User: How does a small helical binder cover a surface rich in aromatic and aliphatic side chains while also accommodating its lysines? The target is a bacterial SRPBCC family protein, and the binder has 67 residues.

Target: MYTKTLKISCVLPASKNEVFSNLKQLKTLQYIAKPYASFNPVNAKDSSVWKENTVFQFKFKLFCFIPLGIHTINMKKFNEDEIYTKEYNKHVPVWNHRITLKEIKSNKTHYTDEIEIGANWKTMFVYLWAKAFYKHRQKKWLKLLDKAD

Starting binder: MSEDDERLIRQMEKERKKQQKIVDKFRERAERKKGEEGGEEAEEEFEEAELVLFVFEQQLKLLRKDQ

The two are predicted to dock like this:
């Protein structure tokens, strides 16, 4: 299947440990995704704990009102330097997401989202949607971590 | 609005025109295959193409409001 890869980076005003601590929480995903997307756990008990080599499922909505069914996340790597997931749903069969963190200074972390997208004839549309979505997500990250300097 | 955001909106407008042509193509195919083998799949693809166009329009509205 043809795929197209999106790569977007920013510098977050926080330590790598602080960024990773936020990444552990489902509410962080929900905050940075809103209003582009919402994720509600199918099984709330299992979905409250992010864990390597575990499968998570969410009821997925675009713009918080267009239900797109179940989104599946296979957590392949989950550590302080890298989070890697293989994800899919009925509409987008290939969505491989890598987050990498590199601490520049004690209060500055280089944060990269890399997303491999495959959706057949939809791939270019999904890619452009994702570009807008991940630009939004990184702005929300900055807002989440923004403190009076 | 940033220069990057303006560039993204222009790319999305261009892709929206392509997406409308895909919708038209899939509609014609679904009409031809109505009641034949593969007709249900063609109808599903047409409905998916309409969804894609609708989602794209919603996203453009959101990006333009952030100006």
């Amino acid at each position: 299947m043809y795929t197209k890869t999106l790569k977007i980076s920013c510098v977050l005003p926080a330590s790598k440990n602080e960024v990773f601590s936020n990444l552990k929480q489902l509410k962080t995903l929900q905050y940075i995704a809103k209003p582009y997307a919402s994720f509600n756990p199918v099984n709330a008990k299992d979905s409250s704990v992010w864990k390597e080599n575990t499968v998570f499922q969410f009821k997925f909505k675009l713009f918080c009102f267009i239900p797109l069914g179940i989104h599946t996340i296979n957590m392949k790597k989950f550590n302080e330097d890298e989070i890697y997931t293989k994800e899919y749903n009925k509409h987008v069969p290939v969505w491989n997401h890598r987050i990498t963190l590199k601490e520049i200074k004690s209060n500055k972390t280089h944060y990269t989202d890399e997303i491999e997208i495959g959706a057949n004839w939809k791939t270019m549309f999904v890619y452009l949607w994702a570009k807008a979505f991940y630009k939004h997500r990184q702005k929300k990250w900055l807002k989440l971590l923004d403190k009076a300097d | 609005m940033s220069e990057d955001d303006e560039r993204l909106i222009r790319q999305m407008e261009k892709e929206r025109k392509k997406q409308q042509k895909i919708v038209d193509k899939f509609r014609e195919r679904a009409e031809r295959k109505k009641g034949e083998e593969g007709g249900e799949e063609a109808e599903e693809e047409f409905e998916e193409a309409e969804l894609v166009l609708f989602v794209f329009e919603q996203q453009l509205k959101l990006l333009r409001k952030d100006q």

Advisor: It pairs nonpolar packing with acidic side chains. Binder helix 1 lies along target W121, M124, L128 and A132, while helix 2 spans target W121, F125, F63 and Y36. Binder D5 forms salt bridges with target K135 and K139, and binder E48 with target K122. All structures and outcomes here are computed, and none has been checked by experiment.

User: Each step is compared with the incumbent, the best design so far. What does the binder change D66E do?

Advisor: D66E is predicted to be neutral and is not kept. At the end of helix 2, aspartate has no steady partner, and the longer glutamate only grazes target Y36. Elsewhere, target F125 gains binder E15 and Q19 as neighbours but loses V55.

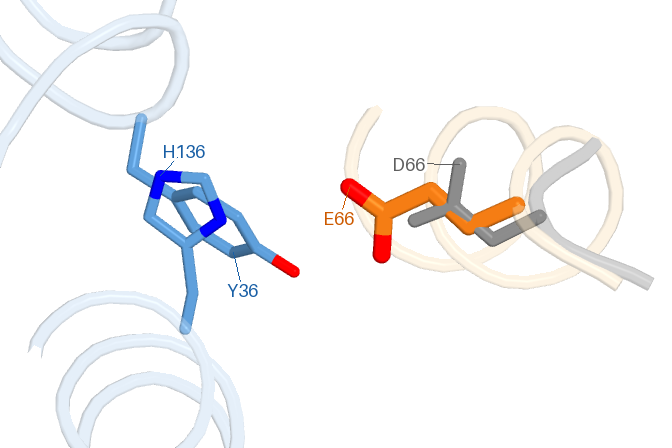
D66E is shown with target Y36 and H136, with the old side chain gray, the new one orange and target residues blue. Dashes in these pictures mark polar contacts in a single prediction; some don't hold up in repeat predictions, and the text doesn't count them.

User: What about L51S?

Advisor: L51S brings a large predicted loss. This helix 2 leucine only brushes target I66, L68 and H91, yet with serine the binder cannot be placed reliably. Such light contacts hardly explain the result. Leucine may shelter a nonpolar edge or support the helix, both of which serine does poorly.

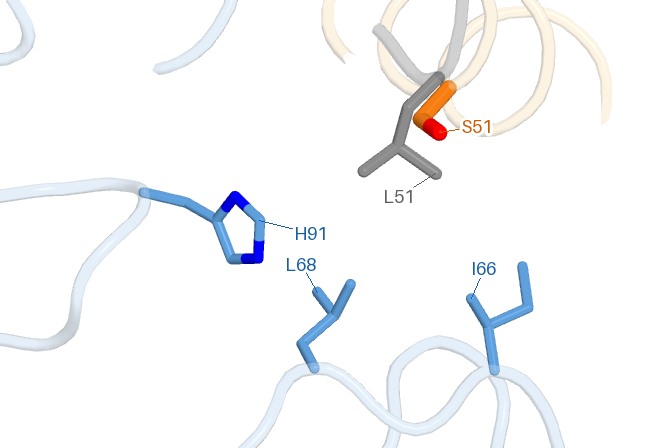
L51S is shown with target I66, L68 and H91.

User: And E15K, F56W and Q59M together?

Advisor: The calculation strongly disfavors them, and no dependable binding arrangement emerges. In the incumbent, binder E15 rests on target M124 and L128, and binder F56 on target F125 and L128. Binder Q59 sits among target Y36, F63, W129 and A132, hydrogen bonding to the W129 backbone. Charge reversal, a bulkier ring or the missing amide could each contribute.

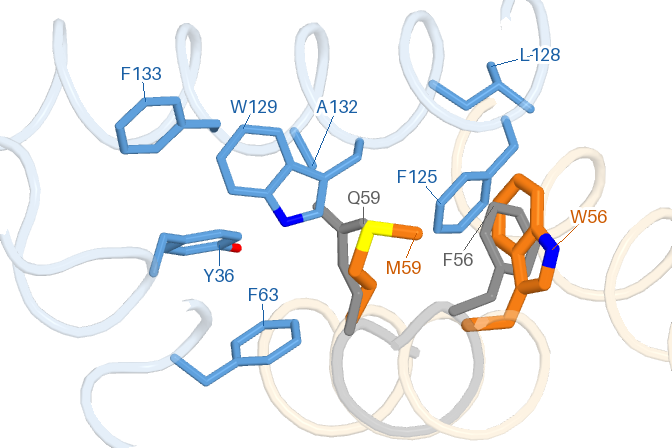
Q59M and F56W are shown with target Y36, F63, F125, L128 and W129.

User: How do E15L, E48L and Q59E fare?

Advisor: They are predicted to be highly deleterious, again leaving the placement uncertain. Binder E48, on helix 2, hydrogen bonds to target H91 and pairs with target K122, and leucine can do neither. Q59E puts a charge among the target's aromatic rings, while E15L removes one beside target M124 and L128. Their effects cannot be separated.

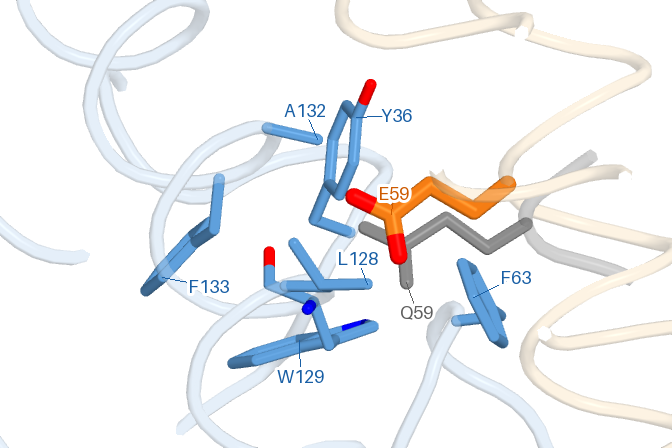
Q59E is shown with target Y36, F63, W129 and A132.

User: What happens with Q11Y, M12Q and F56M?

Advisor: The result is a large predicted loss, with no trustworthy model of the complex. All three original side chains, two from helix 1 and one from helix 2, meet at target L128. Reshaping that cluster and making position 12 polar may spoil the fit, though no single change can be blamed.

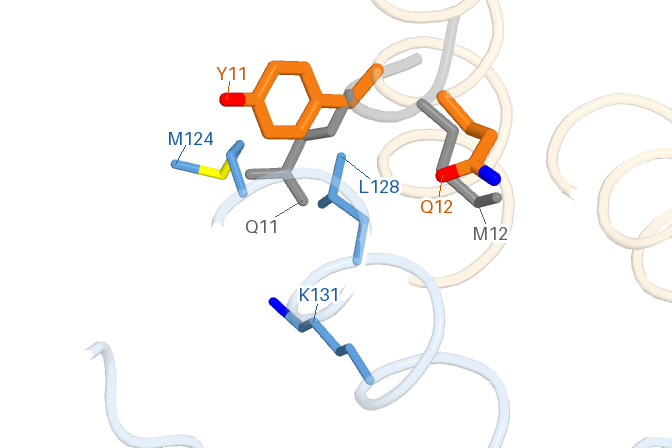
Q11Y and M12Q are shown with target M124, L128 and K131.

User: And Q59T alone?

Advisor: Q59T gives a predicted gain and enters the incumbent. Threonine stays against target W129, giving up glutamine's backbone hydrogen bond and its contacts with target Y36, F63 and A132. Meanwhile binder E15, Q19 and I22 settle onto target F125 as binder V55 leaves it. A shorter side chain may let helix 1 seat better, outweighing the lost bond.

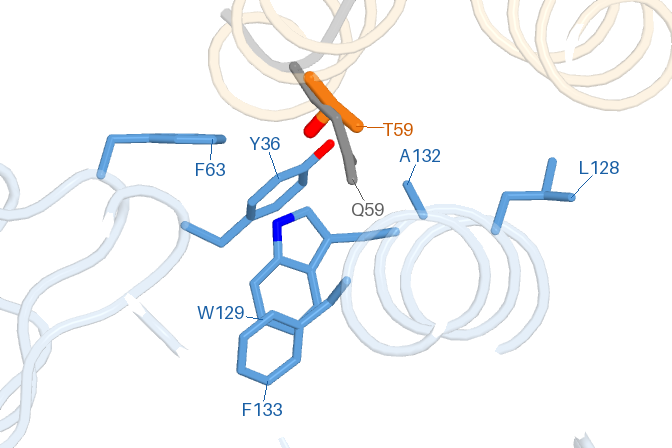
Q59T is shown with target Y36, F63, W129 and A132.

User: What does F26I do?

Advisor: F26I is disfavored by the calculation, so phenylalanine stays. Both side chains reach target W121 from helix 1, so the contacts leave the loss unexplained. A flat ring may simply cover the indole better than a branched chain does.

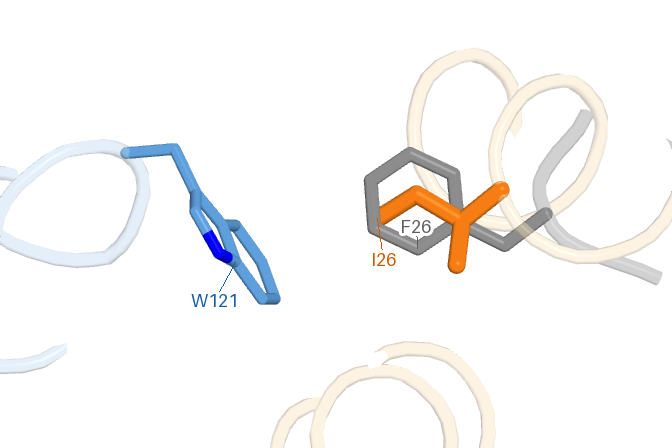
F26I is shown with target W121.

User: How about V55I, L62Q and D66E?

Advisor: This helix 2 set is predicted to be beneficial, and all three changes carry forward. Binder V55 touches target L62, F63 and W129, whereas isoleucine touches target L62 and F125. Glutamine at binder position 62 keeps target Y36 and F63 but releases P35. Binder D66 merely skims target H136, while E66 hydrogen bonds to it and to target Y36, also lying against that ring. Binder Q58 picks up target F65, and binder T59 target F63. Longer or more polar side chains may suit this end of the site, but D66E alone is neutral in the starting design, and the credit remains shared.

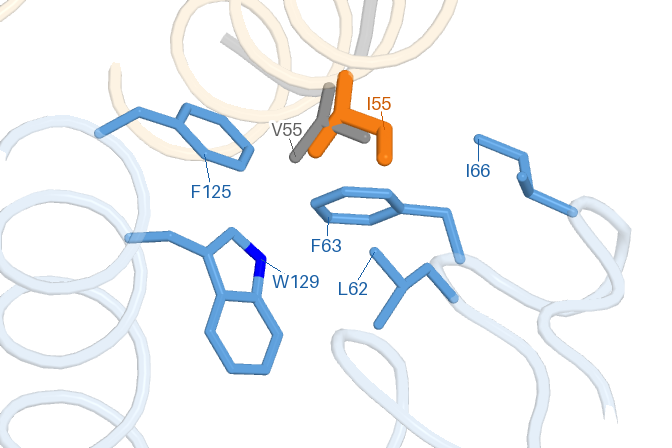
V55I is shown with target L62, F63, F125 and W129.

User: What about F56A?

Advisor: The calculation favors F56A, and it joins the incumbent. Alanine still touches target F125, as the ring did. Binder M12 now reaches F125 too, and binder E15 hydrogen bonds to its backbone. Removing bulk from helix 2 plausibly lets helix 1 approach more closely. The larger tryptophan and methionine appear only in losing combinations, which fits this reading without proving it.

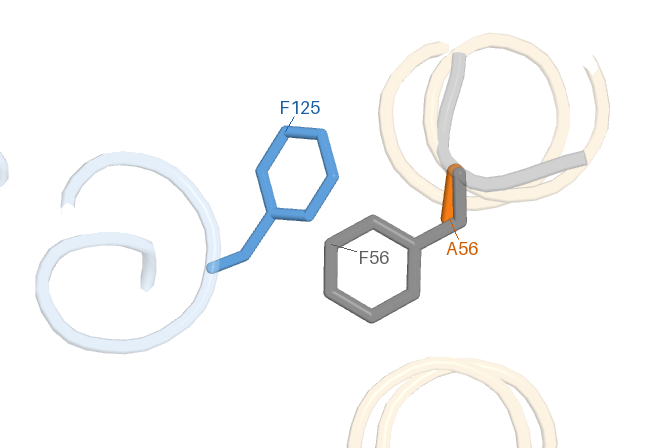
F56A is shown with target F125.

User: And Q58E?

Advisor: Q58E makes no appreciable predicted difference, and glutamine stays. Either residue lies against target F63 and F65 from helix 2, suggesting that their shared shape matters more here than charge.

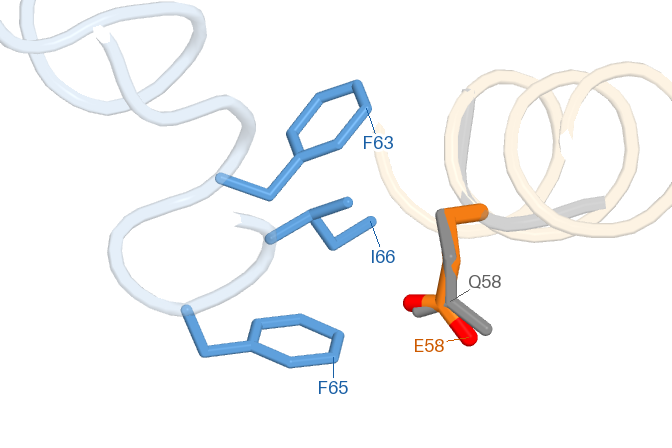
Q58E is shown with target F63, F65 and I66.

User: What does I55V do?

Advisor: I55V is predicted to be neutral, so the incumbent keeps isoleucine. Both residues contact target L62 and F125. The extra carbon seems dispensable in this background, which hints that the earlier three-change gain owes more to its other members.

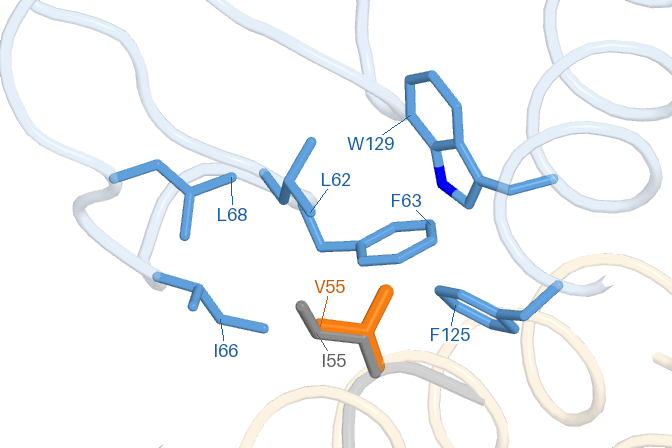
I55V is shown with target L62, F63, F125 and W129.

User: And I55V combined with D5A and Q19L?

Advisor: The calculation shows neither gain nor loss, and the set is not adopted. On helix 1, alanine gives up the salt bridges to target K135 and K139, while leucine rests on target F125, which binder Q19 only grazes. Valine keeps isoleucine's partners, and binder E15 loses its hydrogen bond. Either those polar links contribute little, or the new packing offsets their loss.

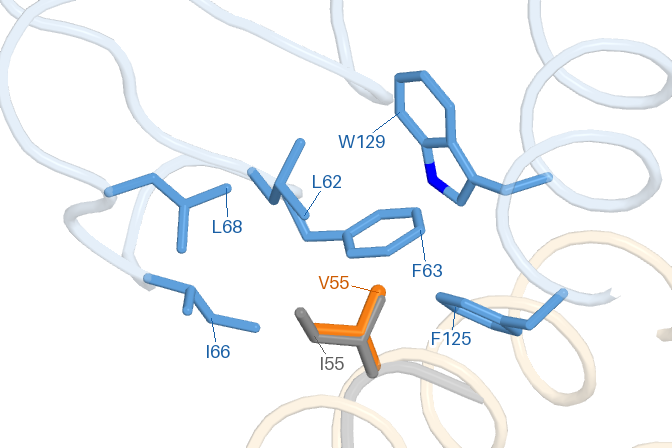
I55V is shown with target L62, I66, L68 and F125.

User: How does F54L fare?

Advisor: F54L comes out level in the calculation, leaving the incumbent unchanged. From helix 2, phenylalanine covers F65 and I66 on a target strand, while leucine reaches only I66. Binder I55 gains target I66 and binder E66 regains a bond to target H136, but binder A49 leaves target W121. These shifts may balance out.

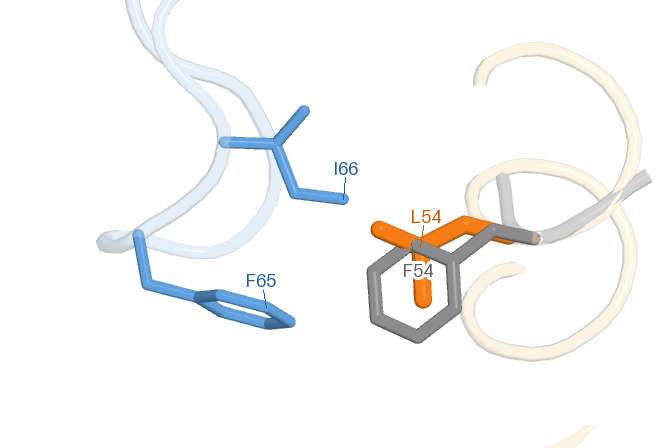
F54L is shown with target F65 and I66.

User: What about D4E, E48S and V52Q?

Advisor: Together they produce a large predicted loss. Binder E4 forms a salt bridge with target K135, which D4 scarcely reaches. Serine at 48, however, loses the bonds to target H91 and K122 and barely meets W121. Glutamine at 52 keeps target K122 and F125 but loses W121, as does binder A49, and binder E15 loses its hydrogen bond. Disruption around target W121 and K122 is the likely cause, though no change is isolated.

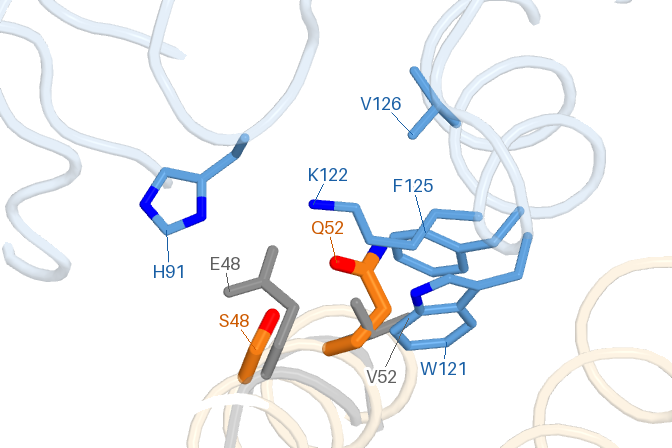
V52Q and E48S are shown with target H91, W121, K122 and F125.

User: And E15P?

Advisor: E15P is strongly disfavored by the calculation. Glutamate lies across target M124, F125 and L128 and bonds to the F125 backbone, while proline retains only packing against F125. Binder Q11, M12 and I22 lose target L128, F125 and W121 respectively, and new contacts from binder Q19 and E66 do not compensate. Proline lacks a backbone NH and probably distorts helix 1, which would explain why the damage spreads.

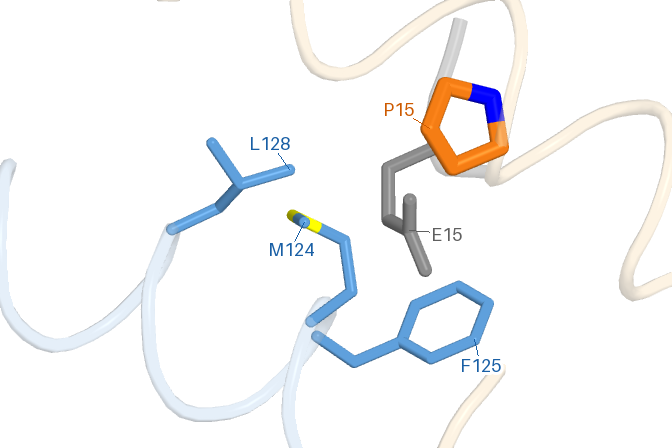
E15P is shown with target M124, F125 and L128.

User: What does L8F do?

Advisor: L8F is predicted to be neutral and is not kept. The ring preserves this helix 1 leucine's contacts with target K131 and A132 and adds L128, but binder L63 loses target A132. The added bulk appears to trade one contact for another.

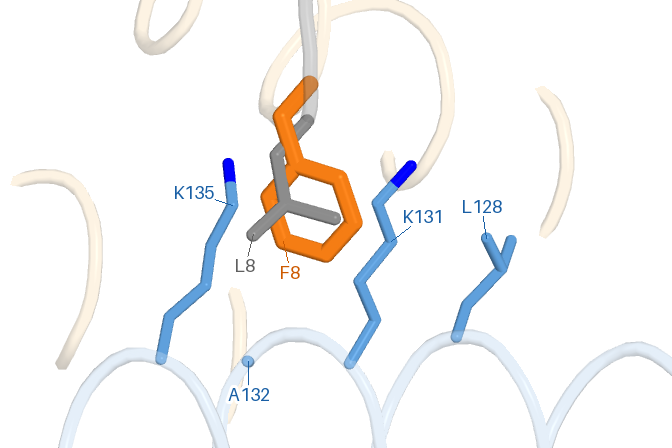
L8F is shown with target L128, K131, A132 and K135.

User: Which design is best overall?

Advisor: It carries V55I, F56A, Q59T, L62Q and D66E, all on helix 2. It shows a large predicted gain over the start, and its interface is modelled with confidence.

Final binder: MSEDDERLIRQMEKERKKQQKIVDKFRERAERKKGEEGGEEAEEEFEEAELVLFIAEQTLKQLRKEQ

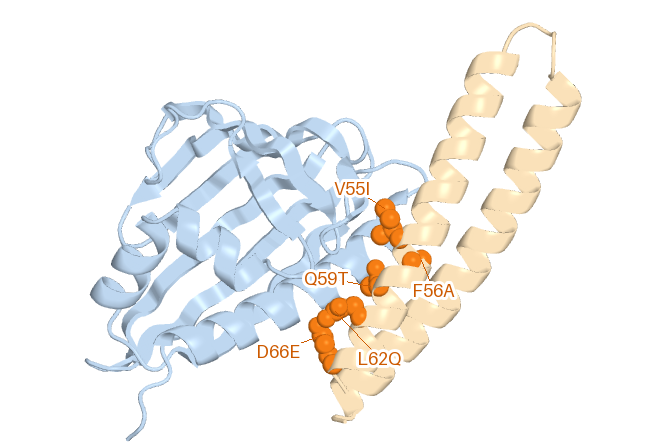
The final complex is shown with the target pale blue, the binder pale orange and side chains that differ from the start as orange spheres.

User: What does this target want from a binder?

Advisor: The predictions favor close packing along target W121, F125, L128 and W129. On the binder, that means small side chains at 56 and 59, where alanine and threonine each help as single changes, and an unbroken helix 1 presenting Q11, M12, E15 and I22. Around target W121 and K122, they favor an aromatic binder F26 and, judging from combined changes, an acidic E48 and a nonpolar V52.

Facing the target's strands, the predictions favor leucine at binder 51 and accept phenylalanine or leucine at 54, isoleucine or valine at 55, and glutamine or glutamate at 58. Binder Q62 and E66 are favored near target Y36, though only as part of a set.

They disfavor serine at binder 51, proline at 15 and isoleucine at 26, along with the combinations that remove E48, place methionine or glutamate at 59, or rebuild the cluster around target L128.